Designing a minibinder against a bacterial GNAT acetyltransferase domain

This site posed a problem of mixed chemistry. Hydrophobic side chains lay among charged and polar groups, spread over helices, strands and loops, so a binder had to cover greasy surface while offering partners to the polar atoms it buried. The target was a bacterial acetyltransferase (GNAT) domain-containing protein, and the binder was a helical design of 70 residues.

Target sequence: MGRLIPPEPLSPAHCVGNFDCGITSLNLWIRHQALKNEASGASRTFVVCQENEVVAYYALATGSIIRQKAPGKIRRAMPDPIPVMVLGRLAVALGTQGGGLGGGLLKDAILRTYNVSLQVGVRALLAHALSEDAKAFYLRHGFIESPIEPMTLMLNLQEVQNTLEKNIHG

Starting binder sequence: MKKIKDYLSVYNNDDNKIDFLLSYYEVNKKKMSKEFIKEVIEEIIKLLSKELDEEIAKDLYKKYKEKLKE

Co-folded model of the target and the binder:
Amino acid sequence: MGRLIPPEPLSPAHCVGNFDCGITSLNLWIRHQALKNEASGASRTFVVCQENEVVAYYALATGSIIRQKAPGKIRRAMPDPIPVMVLGRLAVALGTQGGGLGGGLLKDAILRTYNVSLQVGVRALLAHALSEDAKAFYLRHGFIESPIEPMTLMLNLQEVQNTLEKNIHG
Amino acid sequence: MKKIKDYLSVYNNDDNKIDFLLSYYEVNKKKMSKEFIKEVIEEIIKLLSKELDEEIAKDLYKKYKEKLKE
Repeated sequence: MGRLIPPEPLSPAHCVGNFDCGITSLNLWIRHQALKNEASGASRTFVVCQENEVVAYYALATGSIIRQKAPGKIRRAMPDPIPVMVLGRLAVALGTQGGGLGGGLLKDAILRTYNVSLQVGVRALLAHALSEDAKAFYLRHGFIESPIEPMTLMLNLQEVQNTLEKNIHG
Repeated sequence: MKKIKDYLSVYNNDDNKIDFLLSYYEVNKKKMSKEFIKEVIEEIIKLLSKELDEEIAKDLYKKYKEKLKE
């Protein structure tokens, strides 16, 4: 299986004004907040473009969780709080939904976070699922739910090698 | 009932907290109790009040202050 075209870092040259994923707050973020957060270093946003128009994006930032929120495999041998990467946003334009782009975006975020974890202390990639459909999406990609917060999902970065191998087809 | 502030503890900056709350409200408001909606809106307003020197934050602050009166 070939790789999907990887997302690229957001820049001022990308066209974001028409982006519409169906969630107003996520539309506003890419239009108004994303470049500010890039400049300050508070978040990193990665975009997929079609003819320089953004059609999907995700954003990463550091975070932490208390040990009680983490599954045992993630909590074991870790300090309190546990260092994580937060997938704060993942959005796909309405016109491009249903083509697998969301899964490709998530796989790119997983790979990027894994590579960061080789250089700095990050135990897991964390997402808050806003709906049951979003939760099912994360579960299909190897995320596991917090034992005390069912809509908080975490991917153990120690197991990313396994996840990548399961998704490779000759 | 679970407090919305418990979800916010993972985020290390207010922009991510605000975005989570706005998205959460937009996606889930029809399934939320009136009491929980008030909690979420109050937290949105609290965080936005720290950013009123920005036009988008002013606009959202006004919007959510009006929603709280509903």

All structures and rankings here came from computed predictions of the interface, not from measurements of affinity. Each variant was built on the current lead, initially the starting design, and compared with it. Mutations always refer to the binder.

V10→R + Y11→N + L22→H ranked far worse, with no reliable pose. Binder V10 had paired its backbone with target S64 and touched L126, while binder Y11 had rested on target V86 and H128, and binder L22 on target S25. Making these hydrophobic residues polar may have undermined the fit.

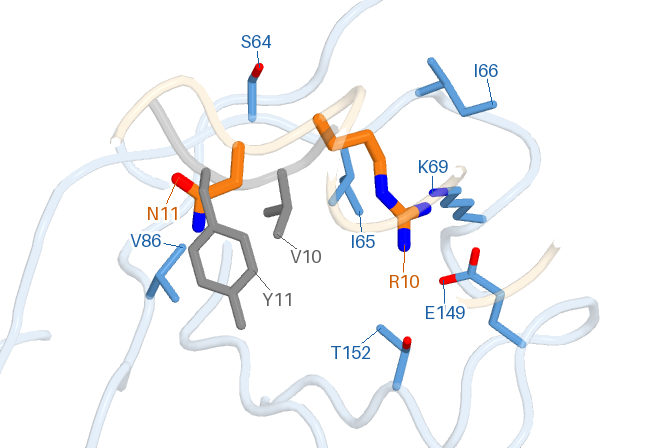
V10→R and Y11→N laid onto the earlier design's pose near target S64, K69 and V86, with old side chains gray, new ones orange and target residues blue. Here and below, any dashes link polar atoms that lie close in one sampled model; the description keeps to bonds found in a majority of the models.

D19→P + E26→S + I56→Y also ranked far worse. In the binder's second helix, P19 gave up a salt bridge to target R89, and S26 lost glutamate's hydrogen bonds to target T24 and S25. Proline may also have strained the helix. Binder Y56 gained packing against target H32 and Q33.

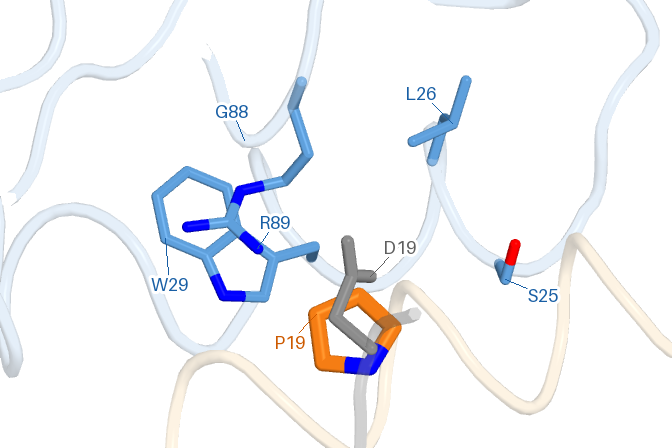
D19→P beside target W29 and R89.

S23→Q ranked better and became the current lead. Serine had hydrogen-bonded to target S25, whereas glutamine packed against target L26 and L130 and bonded to the backbone of G88. Its extra reach probably let it cover hydrophobic surface while still satisfying its amide.

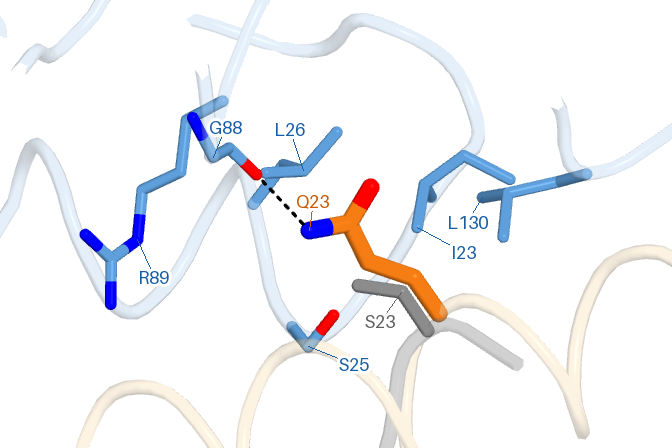
S23→Q among target S25, L26, G88 and L130.

With Y7→Q + D15→E + Q23→T, the design ranked worse. Binder T23 bonded to target S25 but lost L26 and G88, and binder Q7 gave up the ring's contacts with target E149 and M151. New hydrogen bonds, from Q7 to target H128 and T152 and from binder E15 to target Q33 and N37, apparently did not compensate.

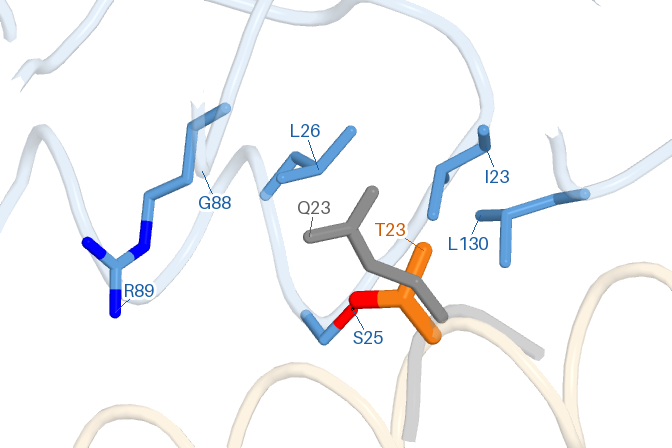
Q23→T near target I23, S25, G88 and L130.

D15→L + F20→L + N28→E ranked far worse and could not be placed with confidence. Binder F20 had lain against target H128 and L130, and binder N28 had bonded to the L130 backbone. Losing the ring was a plausible cause, though it was not tested alone.

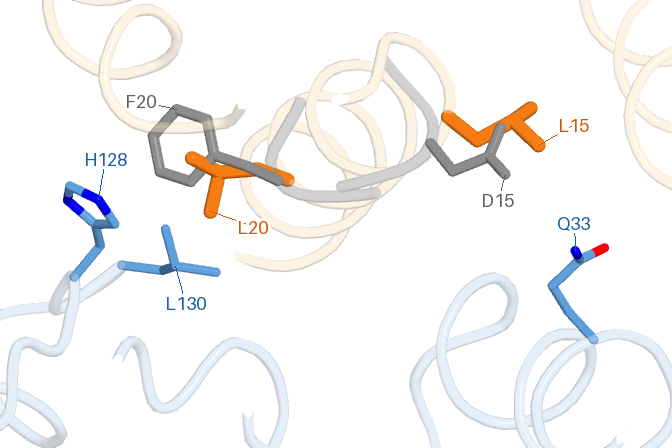
F20→L and D15→L with target Q33, H128 and L130.

N12→S left the ranking about level, and the lead stayed. In this binder loop, serine kept the hydrogen bond to the backbone of target T62 but lost the one to its side chain, which therefore seemed dispensable.

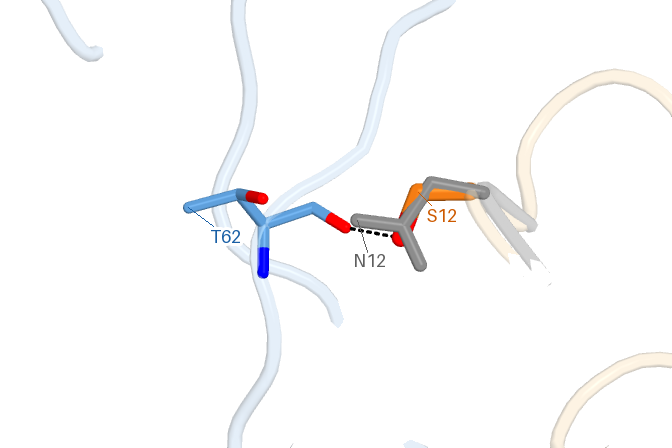
N12→S next to target T62.

F20→A + E26→L + E54→D ranked far worse, leaving no dependable pose. Alanine removed the ring that had covered target H128 and L130. Leucine's side chain could not accept hydrogen bonds from the backbone of target T24 and S25, as glutamate's could. Either loss might have been responsible.

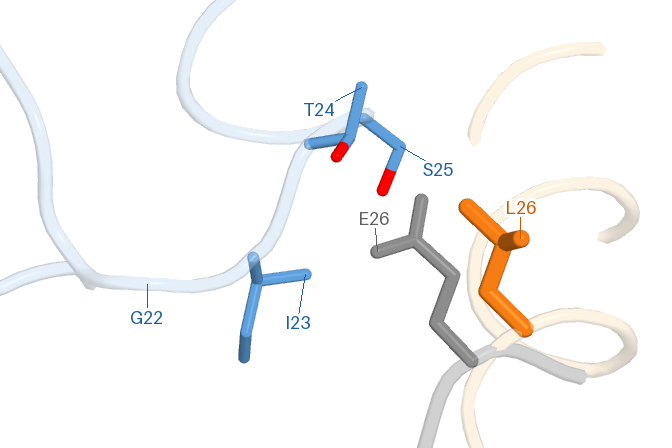
E26→L beside target I23, T24 and S25.

On its own, Q23→N ranked far worse. Asparagine still touched target L26 and bonded to S25, but no longer reached L130 or the G88 backbone. Since it carries the same amide on a chain one carbon shorter, length appeared to matter.

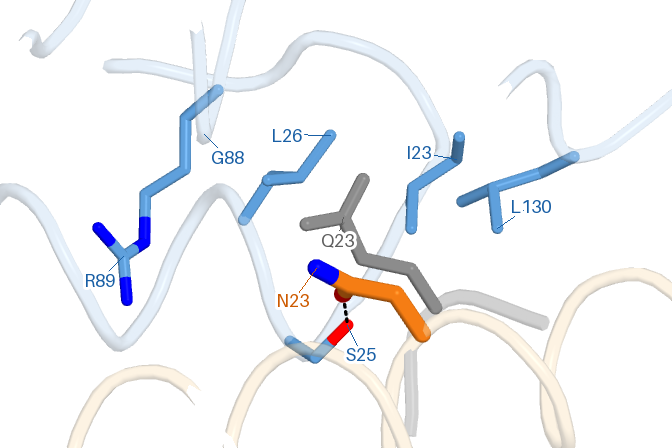
Q23→N among target S25, L26, G88 and L130.

E54→A ranked about the same and was not kept. It removed a binder loop's salt bridge to target K36. Such pairs often contribute little when water can solvate both charges, which may have applied here.

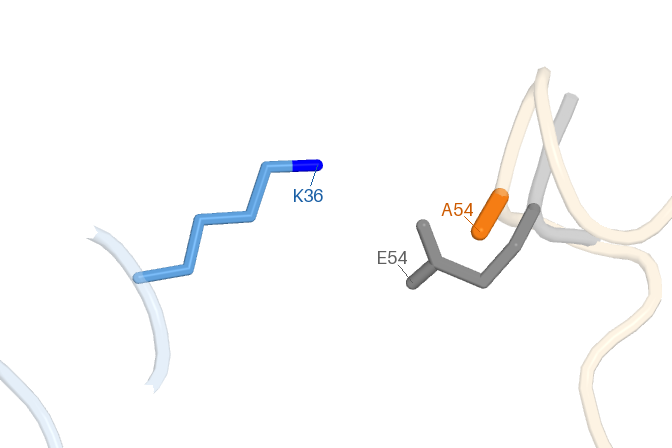
E54→A opposite target K36.

The variant K2→N + Y11→T + F20→H ranked far worse and had no trustworthy pose. Binder K2 had touched target E149, while binder Y11 and F20 had both packed against target H128. Smaller, more polar replacements probably covered that surface poorly.

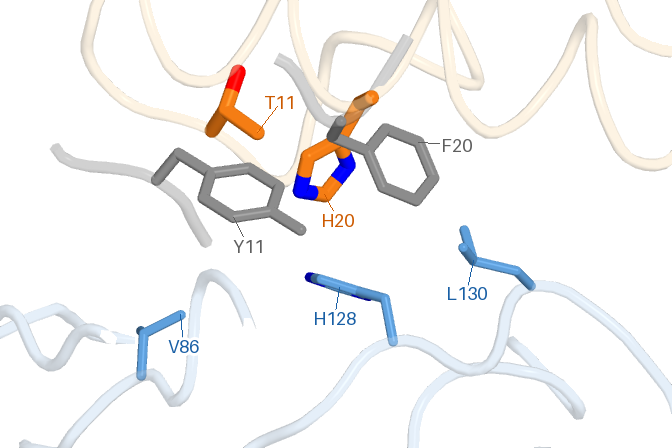
F20→H and Y11→T around target V86, H128 and L130.

D19→A + I56→Y + A57→F ranked better, and all three mutations entered the current lead. Binder A19 surrendered the salt bridge to target R89, although binder D15 picked up that arginine. In the fourth helix, Y56 spread over target L28, H32 and Q33, where isoleucine had reached only H32, and binder F57 added packing on Q33. Broader aromatic coverage may have helped, but I56→Y had also appeared in a variant that ranked far worse, and no mutation could take sole credit.

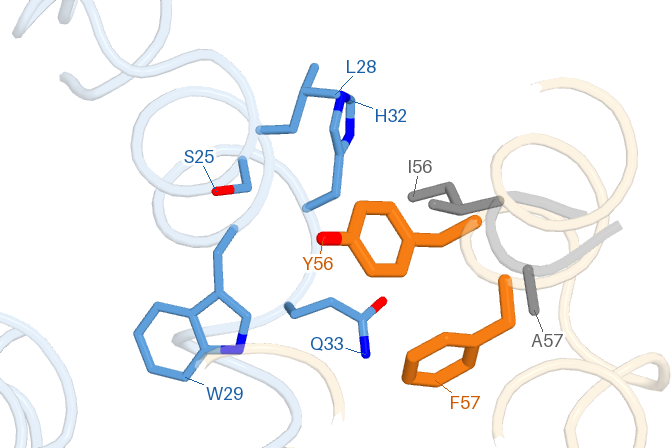
I56→Y and A57→F facing target L28, H32 and Q33.

A19→Y + L22→K + Q23→L ranked far worse, and no convincing pose emerged. Leucine could not make binder Q23's hydrogen bond to target G88. Tyrosine may also have crowded target R89, while lysine put a charge where binder L22 had touched target S25.

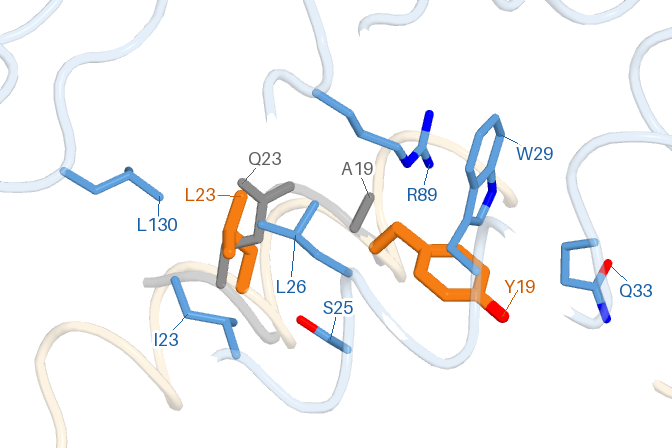
Q23→L and A19→Y near target L26, W29, R89 and L130.

V10→L + E26→I + Y56→Q likewise ranked far worse without a reliable pose. The mutations enlarged the residue paired with target S64, removed the carboxylate at target T24 and S25, and took the ring away from target L28, H32 and Q33. Their effects could not be separated.

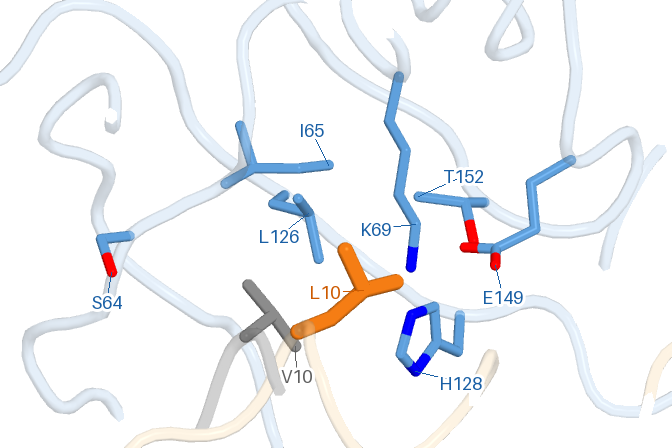
V10→L laid onto the earlier design's pose near target S64, L126 and H128.

For D6→T + Y11→N + E54→Y, the ranking was worse. Binder N11 left target V86 and H128 and took over binder V10's backbone pairing with target S64, suggesting that the loop had shifted. Binder T6 lost a backbone bond to target K69, and binder Y54 replaced polar bonds to target Q33 and K36 with packing.

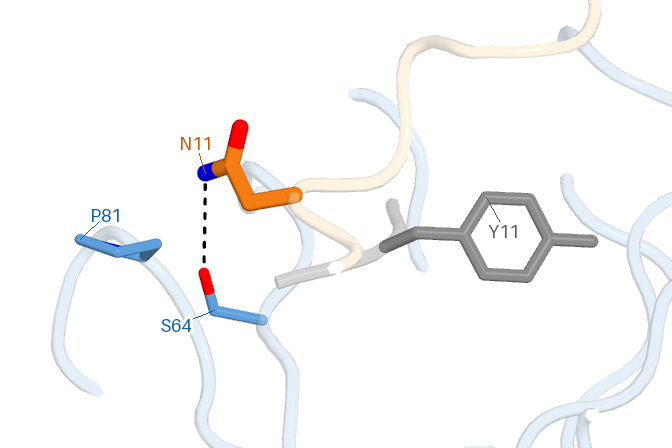
Y11→N near target S64 and P81, with the old binder laid onto the new pose.

D15→T + L22→F + Q23→N ranked worse too. Binder T15 kept a bond to target N37 but lost W29 and R89, and binder F22 only grazed target S25. Binder N23 touched target L130 this time but again missed G88, consistent with insufficient reach.

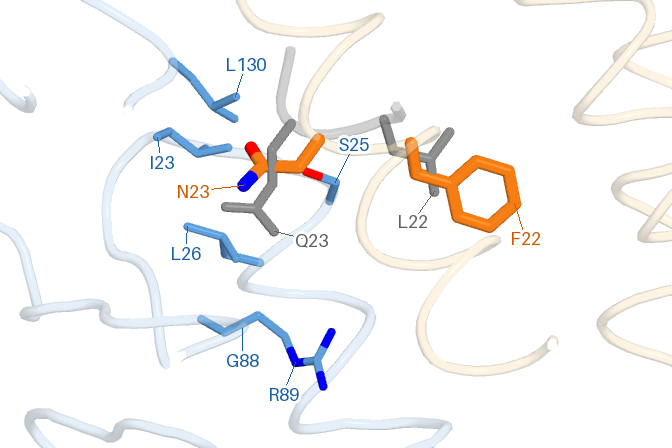
Q23→N and L22→F near target S25, L26, G88 and L130.

D6→R + N16→E + E54→D ranked better and was carried forward as the current lead. Binder R6 kept the backbone bond to target K69 and added a salt bridge to E149. Binder E16 turned a hydrogen bond with target R89 into a salt bridge and packed against A61, while binder D54 retained the contacts with target Q33 and K36. Better charge pairing was the likely explanation, though neither new bridge was tested alone.

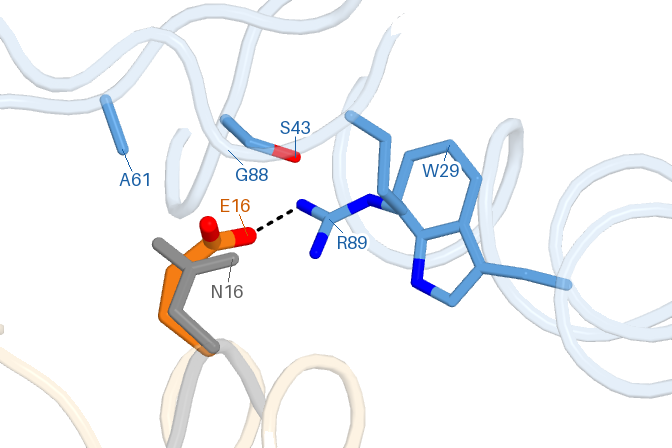
N16→E beside target A61 and R89.

Y7→K + N13→H + F57→N ranked far worse. Binder K7 still touched target H128 and bonded to T152, but lost E149. Binder H13 lost a hydrogen bond to the backbone of target A42, and binder N57 scarcely reached target Q33. Several small losses may have accumulated.

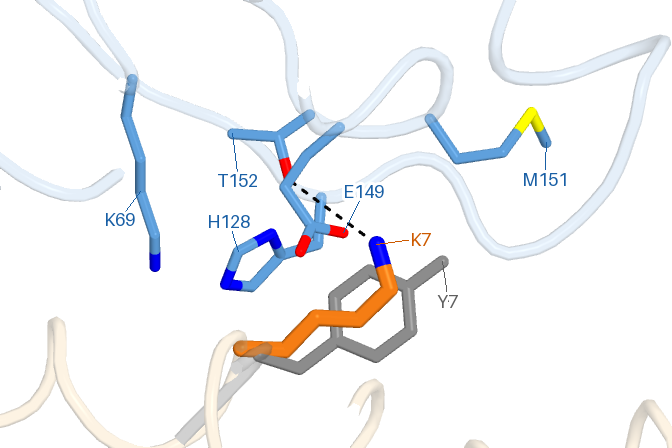
Y7→K among target H128, E149 and T152.

Y7→F made little difference to the ranking and was not adopted. Phenylalanine kept the contacts with target H128 and E149 and also touched M151, so the tyrosine hydroxyl seemed unnecessary.

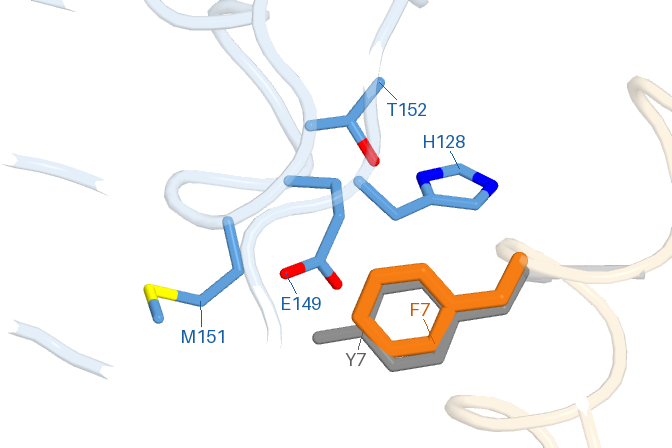
Y7→F against target H128, E149 and M151.

The best design overall carried D6→R + N16→E + D19→A + S23→Q + E54→D + I56→Y + A57→F. It ranked far better than the start, and its interface was predicted with confidence.

Final binder sequence: MKKIKRYLSVYNNDDEKIAFLLQYYEVNKKKMSKEFIKEVIEEIIKLLSKELDDEYFKDLYKKYKEKLKE

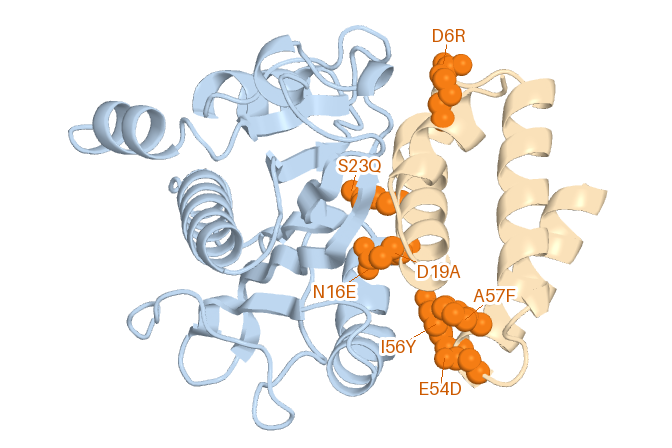
The final complex, with the target pale blue, the binder pale orange and side chains that differ from the start shown as orange spheres.

The predictions favored glutamine at binder position 23, long enough to pack against target L26 and L130, although its bond to G88 did not persist in the final model. This was the only improvement isolated by a single mutation. They also favored aromatic rings at binder positions 7, 11 and 20 around target H128, valine at binder position 10 by target S64, and glutamate at binder position 26 against the backbone of target T24 and S25. The evidence for these came mostly from combined mutations.

With the same caution, the predictions favored binder arginine 6 opposite target E149, binder glutamate 16 opposite target R89, and rings at binder positions 56 and 57 along the target helix bearing H32 and Q33. Binder position 12 tolerated serine, position 54 alanine and position 7 phenylalanine. The changes to avoid, on these predictions, were shortening binder Q23, replacing the rings around target H128 with smaller or polar residues, removing the carboxylate of binder E26, and putting proline or a bulky residue at binder position 19.